The binding site on this BSD domain-containing protein from an unclassified Amoebophrya mixes acidic side chains with exposed hydrophobic patches. A binder has to cover the greasy surface without stripping water from charged groups that then have no partner.

Target sequence: MGNVQPGSGLNPGDASGGALELRSGVQSNFYPWKEIIEYVYNKANAVPATGLSRELLIQILEGIDPQVRDLTEGSNVDICDKLGLEGTFQPPTDWALALLKQIPTLQKARYEIVPRFIEEESFWSRYFSQILYIVQDELEKHGIHVEDTKLADEG

Starting design, an 88-residue minibinder: SEEEARRRMILALLQAAKAAAKSGNKEAVIANLELVAELEGNEKLKELVKGYIEKFKSTEYKSAEELAKAFASLISDYGRLKFRIRAQ

Predicted complex (target, then binder):
Amino acid sequence: MGNVQPGSGLNPGDASGGALELRSGVQSNFYPWKEIIEYVYNKANAVPATGLSRELLIQILEGIDPQVRDLTEGSNVDICDKLGLEGTFQPPTDWALALLKQIPTLQKARYEIVPRFIEEESFWSRYFSQILYIVQDELEKHGIHVEDTKLADEG
Amino acid sequence: SEEEARRRMILALLQAAKAAAKSGNKEAVIANLELVAELEGNEKLKELVKGYIEKFKSTEYKSAEELAKAFASLISDYGRLKFRIRAQ
């Protein structure tokens, strides 16, 4: 938890207020977050016998939310810097479309950066590669270790 | 700003080094990375880049593909370290 404010009136990190509604028990089908987290989880060397339970999924989502939101905050230079030079994972188109609907700052970042500074395919690969790193880091806090080399598509 | 300009320069140099690696030009890879190391403000990132410079200097690559794969390792390590620095 990066946010320590009590109650259901949590202050989100930006003015959009809508991206990743993970505060205070928000109920959803978790698409595509469950699929993203499972992608990383299934590459772990050892996992709990209970698997990726709903309770664990919610804890992971709450842990990654501020970091995911941060990826698309700041100036175009700040965002490009956070995304890096290339991605190691190309997402399914459905994942990208779903996040565009959920994260208003992502809509703005894509509009301003693509294709002017980063080509479309590369933008998504870089963005999702950062998300996979964020998920890996959060899973490690829960004792679930994924080797860095397992997150890359290219072999 | 000056900080933004520096970050743009580092990204541009890393991209130039990537292109040089894909063409098999190890000398150009090293030259661009030396500039990255000079401009890089974070000591851990600087040390990572310097370590890779020495690796490139001391390694004979038999093909552009082999050099490009070695360079991809740098980019992966650099991106992951940068994430971890930012996450602290």
């Amino acid at each position: 938890m990066g946010n320590v404010q009590p109650g259901s009136g949590l202050n989100p990190g930006d003015a959009s207020g809508g991206a990743l509604e993970l505060r205070s028990g928000v109920q959803s089908n978790f698409y595509p977050w469950k699929e993203i987290i499972e992608y990383v989880y299934n590459k772990a060397n050892a996992v709990p016998a209970t698997g990726l339970s709903r309770e664990l999924l919610i804890q992971i989502l709450e842990g990654i939310d501020p970091q995911v939101r941060d990826l698309t905050e700041g100036s175009n230079v700040d965002i490009c810097d956070k995304l890096g030079l290339e991605g190691t994972f190309q997402p399914p188109t459905d994942w990208a479309l779903a996040l565009l609907k959920q994260i208003p700052t992502l809509q703005k970042a894509r509009y301003e950066i693509v294709p002017r500074f980063i080509e479309e395919e590369s933008f998504w690969s870089r963005y999702f590669s950062q998300i996979l790193y964020i998920v890996q880091d959060e899973l490690e806090k829960h004792g679930i270790h994924v080797e860095d080399t397992k997150l890359a598509d290219e072999g | 700003s000056e900080e933004e300009a520096r970050r743009r320069m580092i990204l541009a140099l890393l991209q130039a080094a990537k292109a040089a690696a894909k063409s098999g030009n190890k000398e150009a890879v090293i030259a661009n990375l030396e500039l990255v190391a000079e401009l890089e403000g974070n000591e851990k990132l600087k040390e990572l880049v310097k370590g890779y410079i020495e690796k490139f200097k001391s390694t004979e690559y038999k093909s552009a593909e082999e050099l490009a794969k070695a360079f991809a390792s740098l980019i992966s390590d650099y991106g992951r370290l940068k994430f971890r620095i930012r996450a602290q």

All structures here are modelled, and every effect on binding is a prediction drawn from them, not a measurement.

The starting design, which is the first running best, docks through helices 1 and 4. Helix 1 lies against the target's Val77, Asp78, Leu85 and Glu86, while helix 4 reaches target Asp81, Tyr133, Ile134 and Asp148.

## Design 1: Glu4Arg and Phe83Met

Glu4Arg with Phe83Met gives a poorer predicted binder. Binder Glu4 sits near the like charge of target Asp78, so arginine looks suitable, but Phe83 rests on target Tyr133, Ile134 and Asp137, where flexible methionine may fit less well. The variant cannot be placed reliably, leaving the cause open.

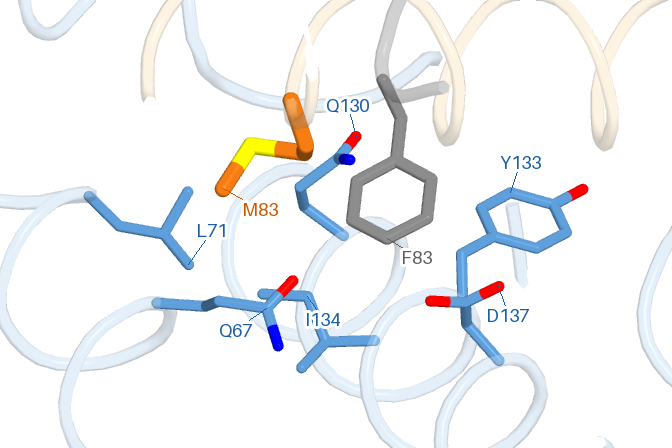
Phe83Met near target Tyr133, Ile134 and Asp137, with the old side chain gray, the new one orange and target residues blue. Dashes in these pictures mark polar contacts in a single prediction; a bond that most other predictions lack is treated as absent in the text.

## Design 2: Gln15Phe and Arg86Met

Gln15Phe and Arg86Met bring a predicted loss. In the running best, Gln15 only grazes target Leu85 and Arg86 lies against target Lys82. Both replacements give up polar groups beside a charged surface, which may explain why no clear binding arrangement emerges.

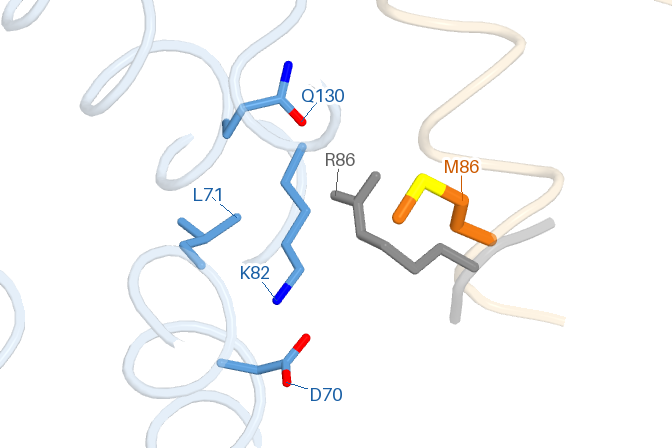
Arg86Met beside target Asp70, Leu71, Lys82 and Gln130.

## Design 3: Arg7His and Leu11Tyr

With Arg7His and Leu11Tyr, predicted binding is reduced. Binder Arg7 forms a salt bridge with target Asp78 that a shorter, mostly neutral histidine is unlikely to keep. Tyrosine may also crowd the spot where Leu11 meets target Leu85, though the new contacts are uncertain.

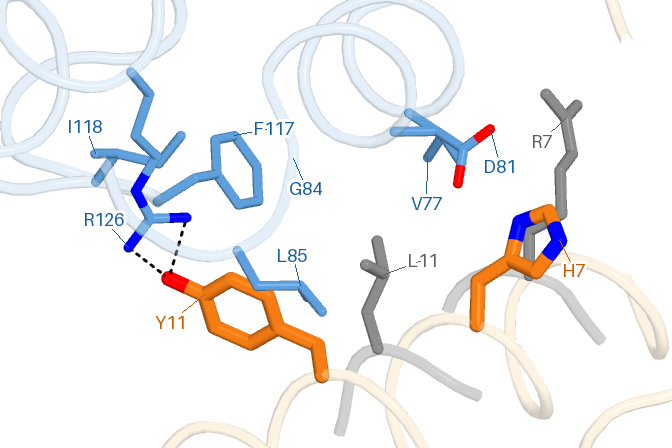
Arg7His and Leu11Tyr with target Val77, Asp81, Gly84 and Leu85.

## Design 4: Arg7Pro and Arg86Ile

The combination of Arg7Pro and Arg86Ile is predicted to be damaging. It removes the binder arginines that meet target Asp78 and Lys82, and the model finds no convincing fit. Proline, lacking a backbone NH, may also distort helix 1.

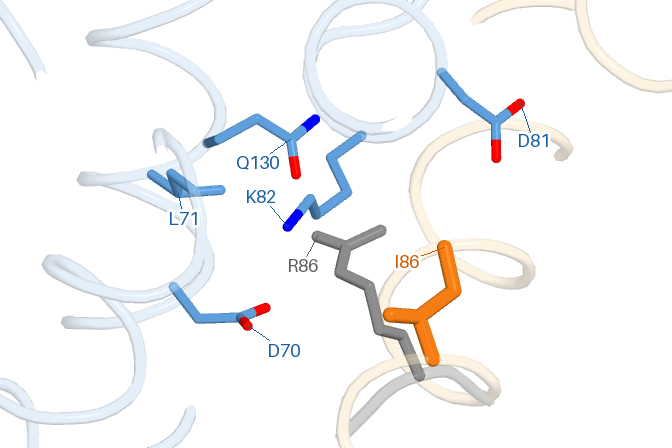
Arg86Ile laid onto the earlier design's pose, near target Asp81, Lys82 and Gln130.

## Design 5: Gln15Glu and Glu60Asp

Gln15Glu and Glu60Asp leave predicted binding essentially unchanged. Binder Glu15 sits more firmly on target Leu85 than glutamine does and forms a salt bridge with target Arg126. Binder position 60, in a loop, makes no lasting contact in either form. The added contacts bring no clear benefit, so the starting design remains the running best.

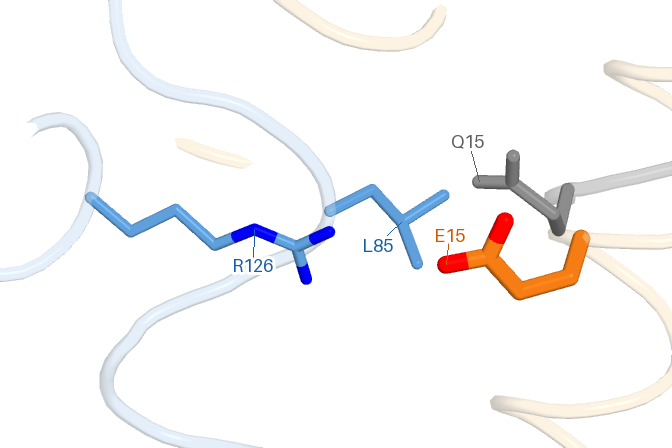
Gln15Glu beside target Leu85 and Arg126.

## Design 6: Leu14Phe and Lys18Gln

Leu14Phe and Lys18Gln are predicted to be tolerated, without a gain, and are not kept. Phenylalanine covers target Leu85 as leucine does. Binder Gln18 gives up the salt bridge to target Glu86 and only brushes that residue, suggesting that this charge pair is dispensable.

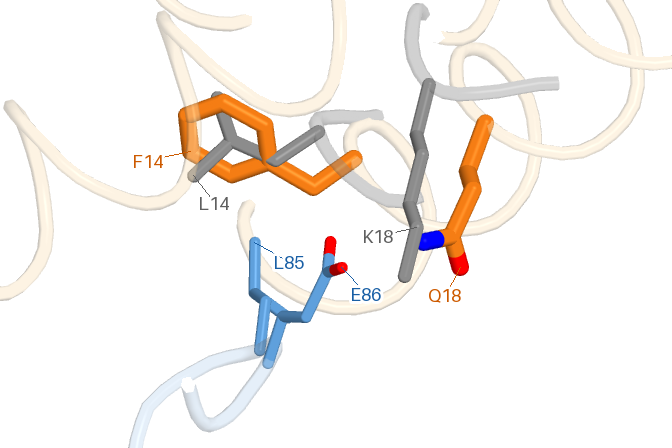
Leu14Phe and Lys18Gln with target Leu85 and Glu86.

## Design 7: Lys82Tyr and Arg84Lys

A predicted loss follows Lys82Tyr and Arg84Lys. Binder Lys82 and Arg84 pair with target Asp81 and Asp148, respectively. Tyrosine removes the first charge and lysine shortens the reach of the second. Either could matter, since the variant has no dependable placement to inspect.

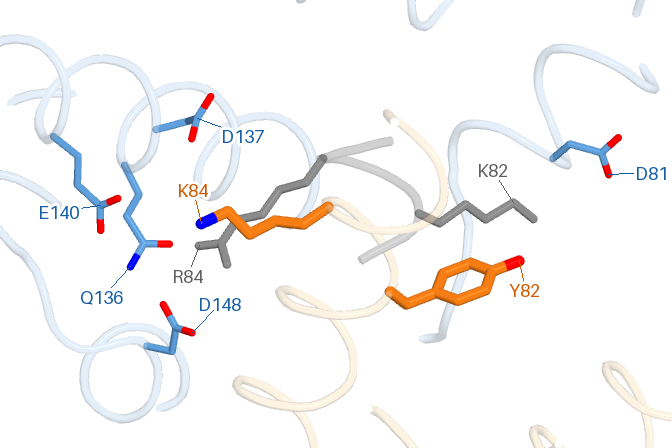
Lys82Tyr and Arg84Lys among target Asp81, Asp137, Glu140 and Asp148.

## Design 8: Arg80Met and Arg86His

The design carrying Arg80Met and Arg86His is a poorer predicted binder. Binder Arg80 lies on target Tyr133 and pairs with target Asp148, and methionine can mimic only its greasy stem. Histidine likely removes further positive charge from helix 4, and the docking becomes uncertain.

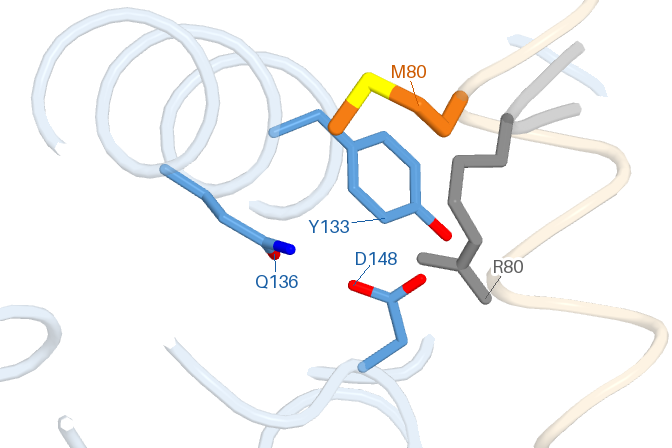
Arg80Met near target Tyr133, Gln136 and Asp148.

## Design 9: Ile75Lys and Lys82His

Ile75Lys and Lys82His reduce predicted binding. The first puts a charge where binder Ile75 covers target Leu85, albeit near target Glu86, and the second probably forfeits the salt bridge to target Asp81. Both are plausible costs, but the modelled complex is too doubtful to separate them.

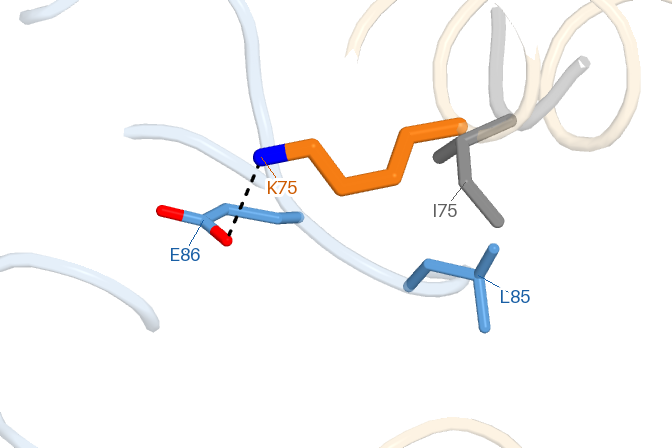
Ile75Lys beside target Leu85 and Glu86.

## Design 10: Arg7Leu and Lys82Ala

Together, Arg7Leu and Lys82Ala are predicted to be damaging. Neither new side chain can maintain the salt bridges to target Asp78 and Asp81. Leucine might still touch target Val77, but the binder finds no well-defined position, consistent with a need for positive charge along this stretch.

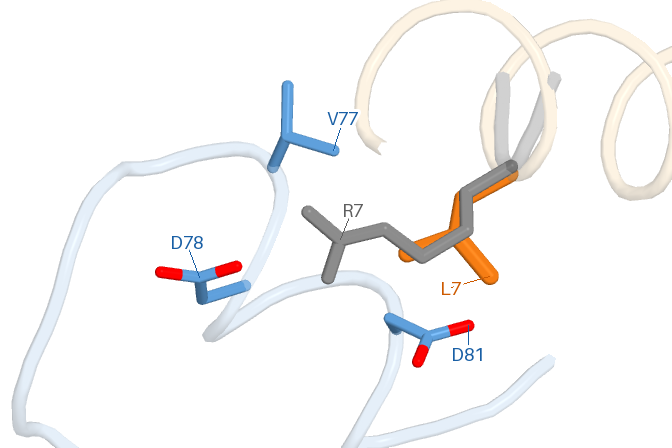
Arg7Leu laid onto the earlier design's pose, with target Val77, Asp78 and Asp81.

## Design 11: Arg80Ile and Arg86Ile

Arg80Ile plus Arg86Ile yields a predicted loss, and the starting design is still the running best. Isoleucine lacks the charge to pair with target Asp148 and may be too short to reach target Lys82. As in design 8, replacing both arginines leaves the complex unresolved.

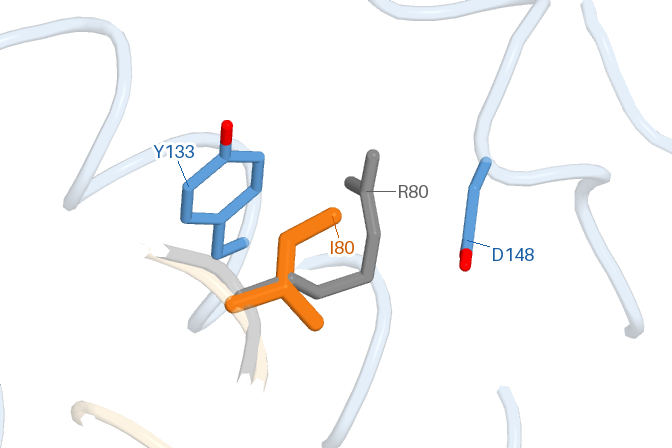
Arg80Ile superimposed on the earlier design's pose, near target Tyr133 and Asp148.

## Design 12: Gln15Glu and Lys18Gln

Gln15Glu with Lys18Gln improves predicted binding, and this design becomes the running best. Both new side chains rest on target Leu85. Binder Glu15 pairs with target Arg126, while Gln18 replaces the salt bridge to target Glu86 with a hydrogen bond to its backbone. Elsewhere, binder Arg7, Leu11 and Arg84 pick up target Asp81, Gly84 and Glu140, respectively, and Ile75 leaves target Glu86.

Each substitution appears without benefit alongside another partner, in designs 5 and 6, so the two may work cooperatively.

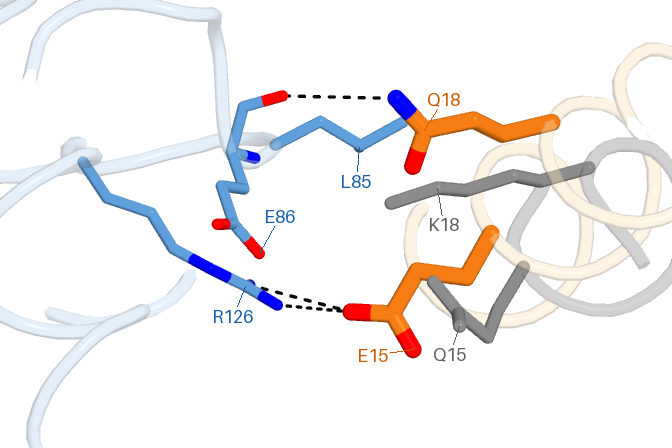
Gln15Glu and Lys18Gln with target Leu85, Glu86 and Arg126.

## Design 13: Leu11Ala and Arg86Lys

Leu11Ala and Arg86Lys make a poorer predicted binder. In the running best, Leu11 covers target Cys80, Gly84 and Leu85, and Arg86 hydrogen-bonds to target Gln130. The variant keeps its charge yet docks unreliably, which suggests that hydrophobic bulk, arginine's hydrogen-bonding geometry or both also count.

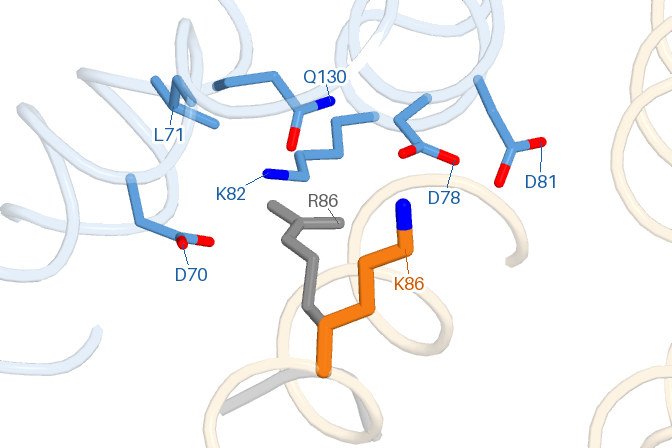
Arg86Lys laid onto the earlier design's pose, near target Lys82 and Gln130.

## Design 14: Lys82Arg and Phe83Val

Lys82Arg and Phe83Val produce a large predicted gain and are carried forward. Binder Arg82 keeps lysine's salt bridge and backbone hydrogen bond to target Asp81. Val83 stays on target Tyr133 and Ile134 but no longer touches target Gln67 and Asp137. A compact side chain may fit the hydrophobic patch without crowding its polar rim, although neither substitution is tested alone.

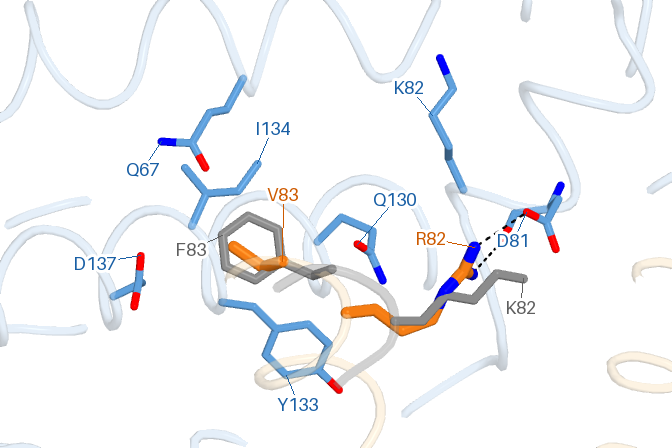
Lys82Arg and Phe83Val among target Gln67, Asp81, Tyr133, Ile134 and Asp137.

## Design 15: Glu4Arg and Arg82Lys

Glu4Arg and the reversion Arg82Lys are predicted to be advantageous, giving a new running best. Binder Arg4 still lies on target Val77 and turns a repulsion from target Asp78 into a salt bridge. Lys82 holds target Asp81 as arginine does, while Leu11 slips off target Leu85.

The charge reversal is the likelier source of the gain. In hindsight, that casts suspicion on Phe83Met in design 1, though the backgrounds differ.

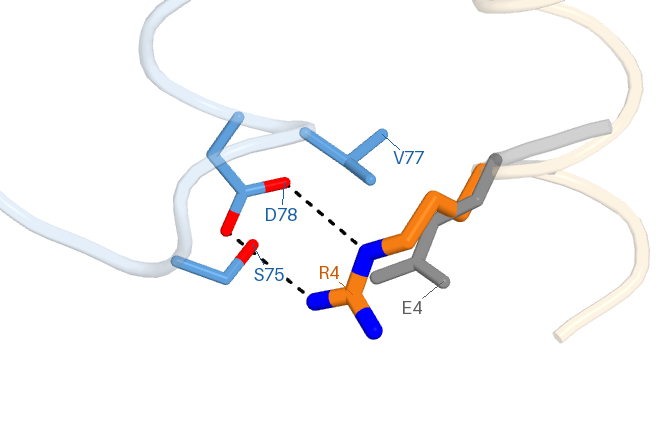
Glu4Arg beside target Ser75, Val77 and Asp78.

## Design 16: Arg7Glu and Gln18Arg

With Arg7Glu and Gln18Arg, predicted binding is sharply reduced. Binder Arg7 pairs with target Asp78 and Asp81, which would both repel glutamate. Arginine at binder position 18 may also lose the hydrogen bond to the target's Glu86 backbone. No trustworthy complex is obtained, and both substitutions are dropped.

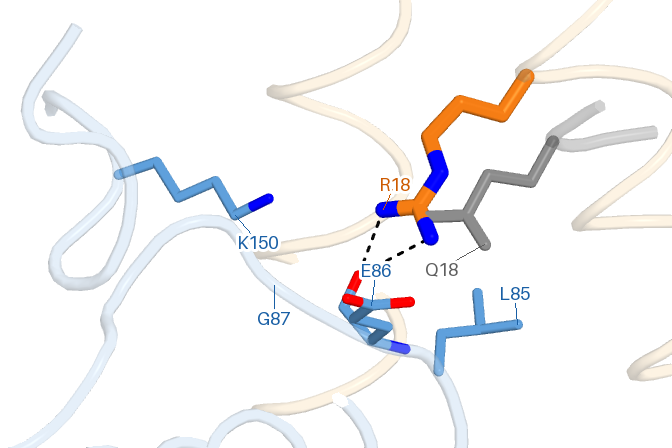
Gln18Arg near target Leu85, Glu86, Gly87 and Lys150.

## Design 17: Met9Gln and Ser76Arg

Met9Gln with Ser76Arg is a better predicted binder and takes over as the running best. Binder position 9 has no persistent target contact either way. Arg76 keeps serine's contact with target Asp148 and extends to target Tyr133, making it the more probable contributor. The gain comes even though binder Arg7 loses its salt bridge to target Asp78, and Arg80 loses a hydrogen bond to target Gln136 and its packing against target Asp148.

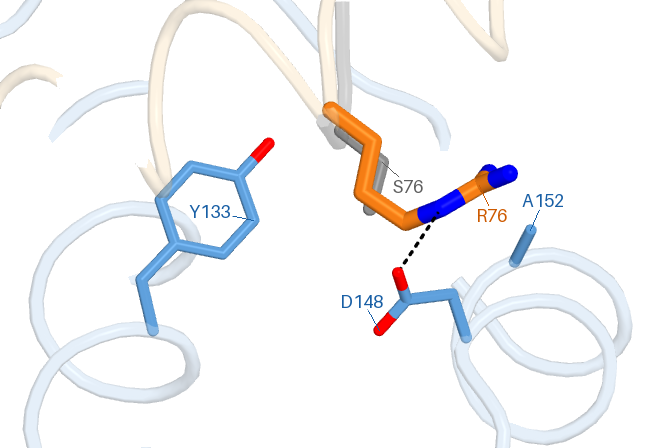
Ser76Arg with target Tyr133, Asp148 and Ala152.

## Design 18: Leu11Val and Ile75Val

Predicted binding is about the same with Leu11Val and Ile75Val, so neither is kept. Binder Val11 gives up leucine's hold on target Cys80 and Gly84 and only skims target Asp81 and Leu85, while Val75 still covers Leu85. A new salt bridge from binder Lys22 to target Glu86 may offset this and Arg4's lost hydrogen bond to target Ser75.

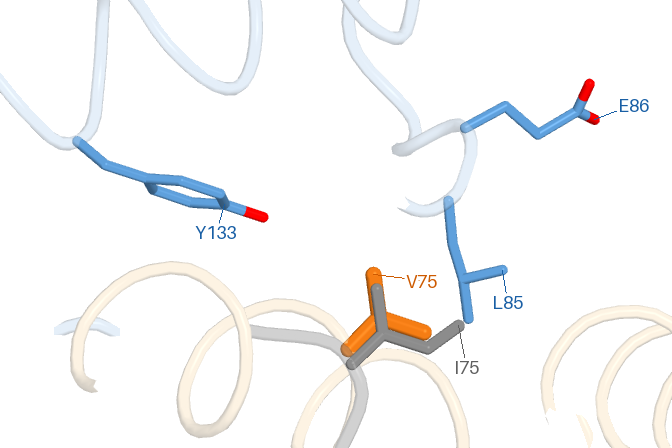
Ile75Val near target Leu85, Glu86 and Tyr133.

## The final design

Design 17 is the overall best and a far better predicted binder than the start. It carries Glu4Arg, Met9Gln, Gln15Glu, Lys18Gln, Ser76Arg and Phe83Val, and its interface is modelled with confidence.

Final sequence: SEERARRRQILALLEAAQAAAKSGNKEAVIANLELVAELEGNEKLKELVKGYIEKFKSTEYKSAEELAKAFASLIRDYGRLKVRIRAQ

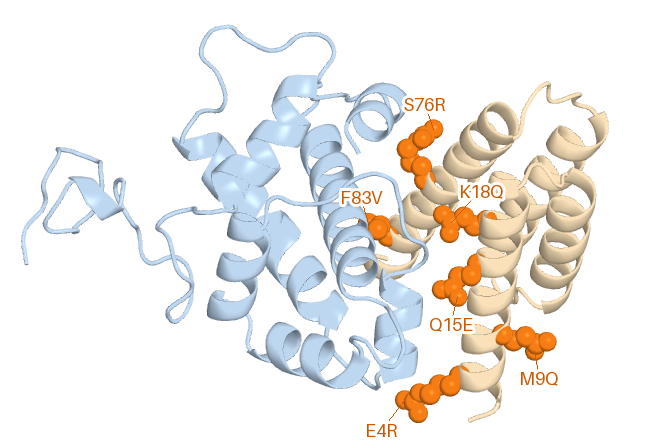
The whole final complex, with the target pale blue, the binder pale orange and side chains that differ from the start as orange spheres.

## What the target wants from a binder

The predictions favor long, positive side chains facing the target's acids: binder Arg4 at Asp78, Arg7 and either lysine or arginine at position 82 at Asp81, and Arg80 at Asp137, Glu140 and Asp148. Binder Arg76 adds packing on target Tyr133, and Arg86 hydrogen-bonds to target Gln130. Near the target's Leu85 loop the preference changes to binder Glu15, for target Arg126, together with neutral Gln18, for the target's Glu86 backbone.

Aliphatic side chains suit the hydrophobic patches, with binder Val83 on target Tyr133 and Ile134, Leu11 on target Cys80 and Gly84, and Leu14 and Ile75 on target Leu85. Valine at binder positions 11 and 75 and phenylalanine at 14 appear tolerated.

The predictions disfavor removing positive charge from binder positions 7, 80, 82 and 86, and the largest loss accompanies reversing it at 7. Designs with tyrosine or alanine at 11, lysine at 75 or proline in helix 1 also fare worse. Because the substitutions come in pairs, each single-position preference remains an inference.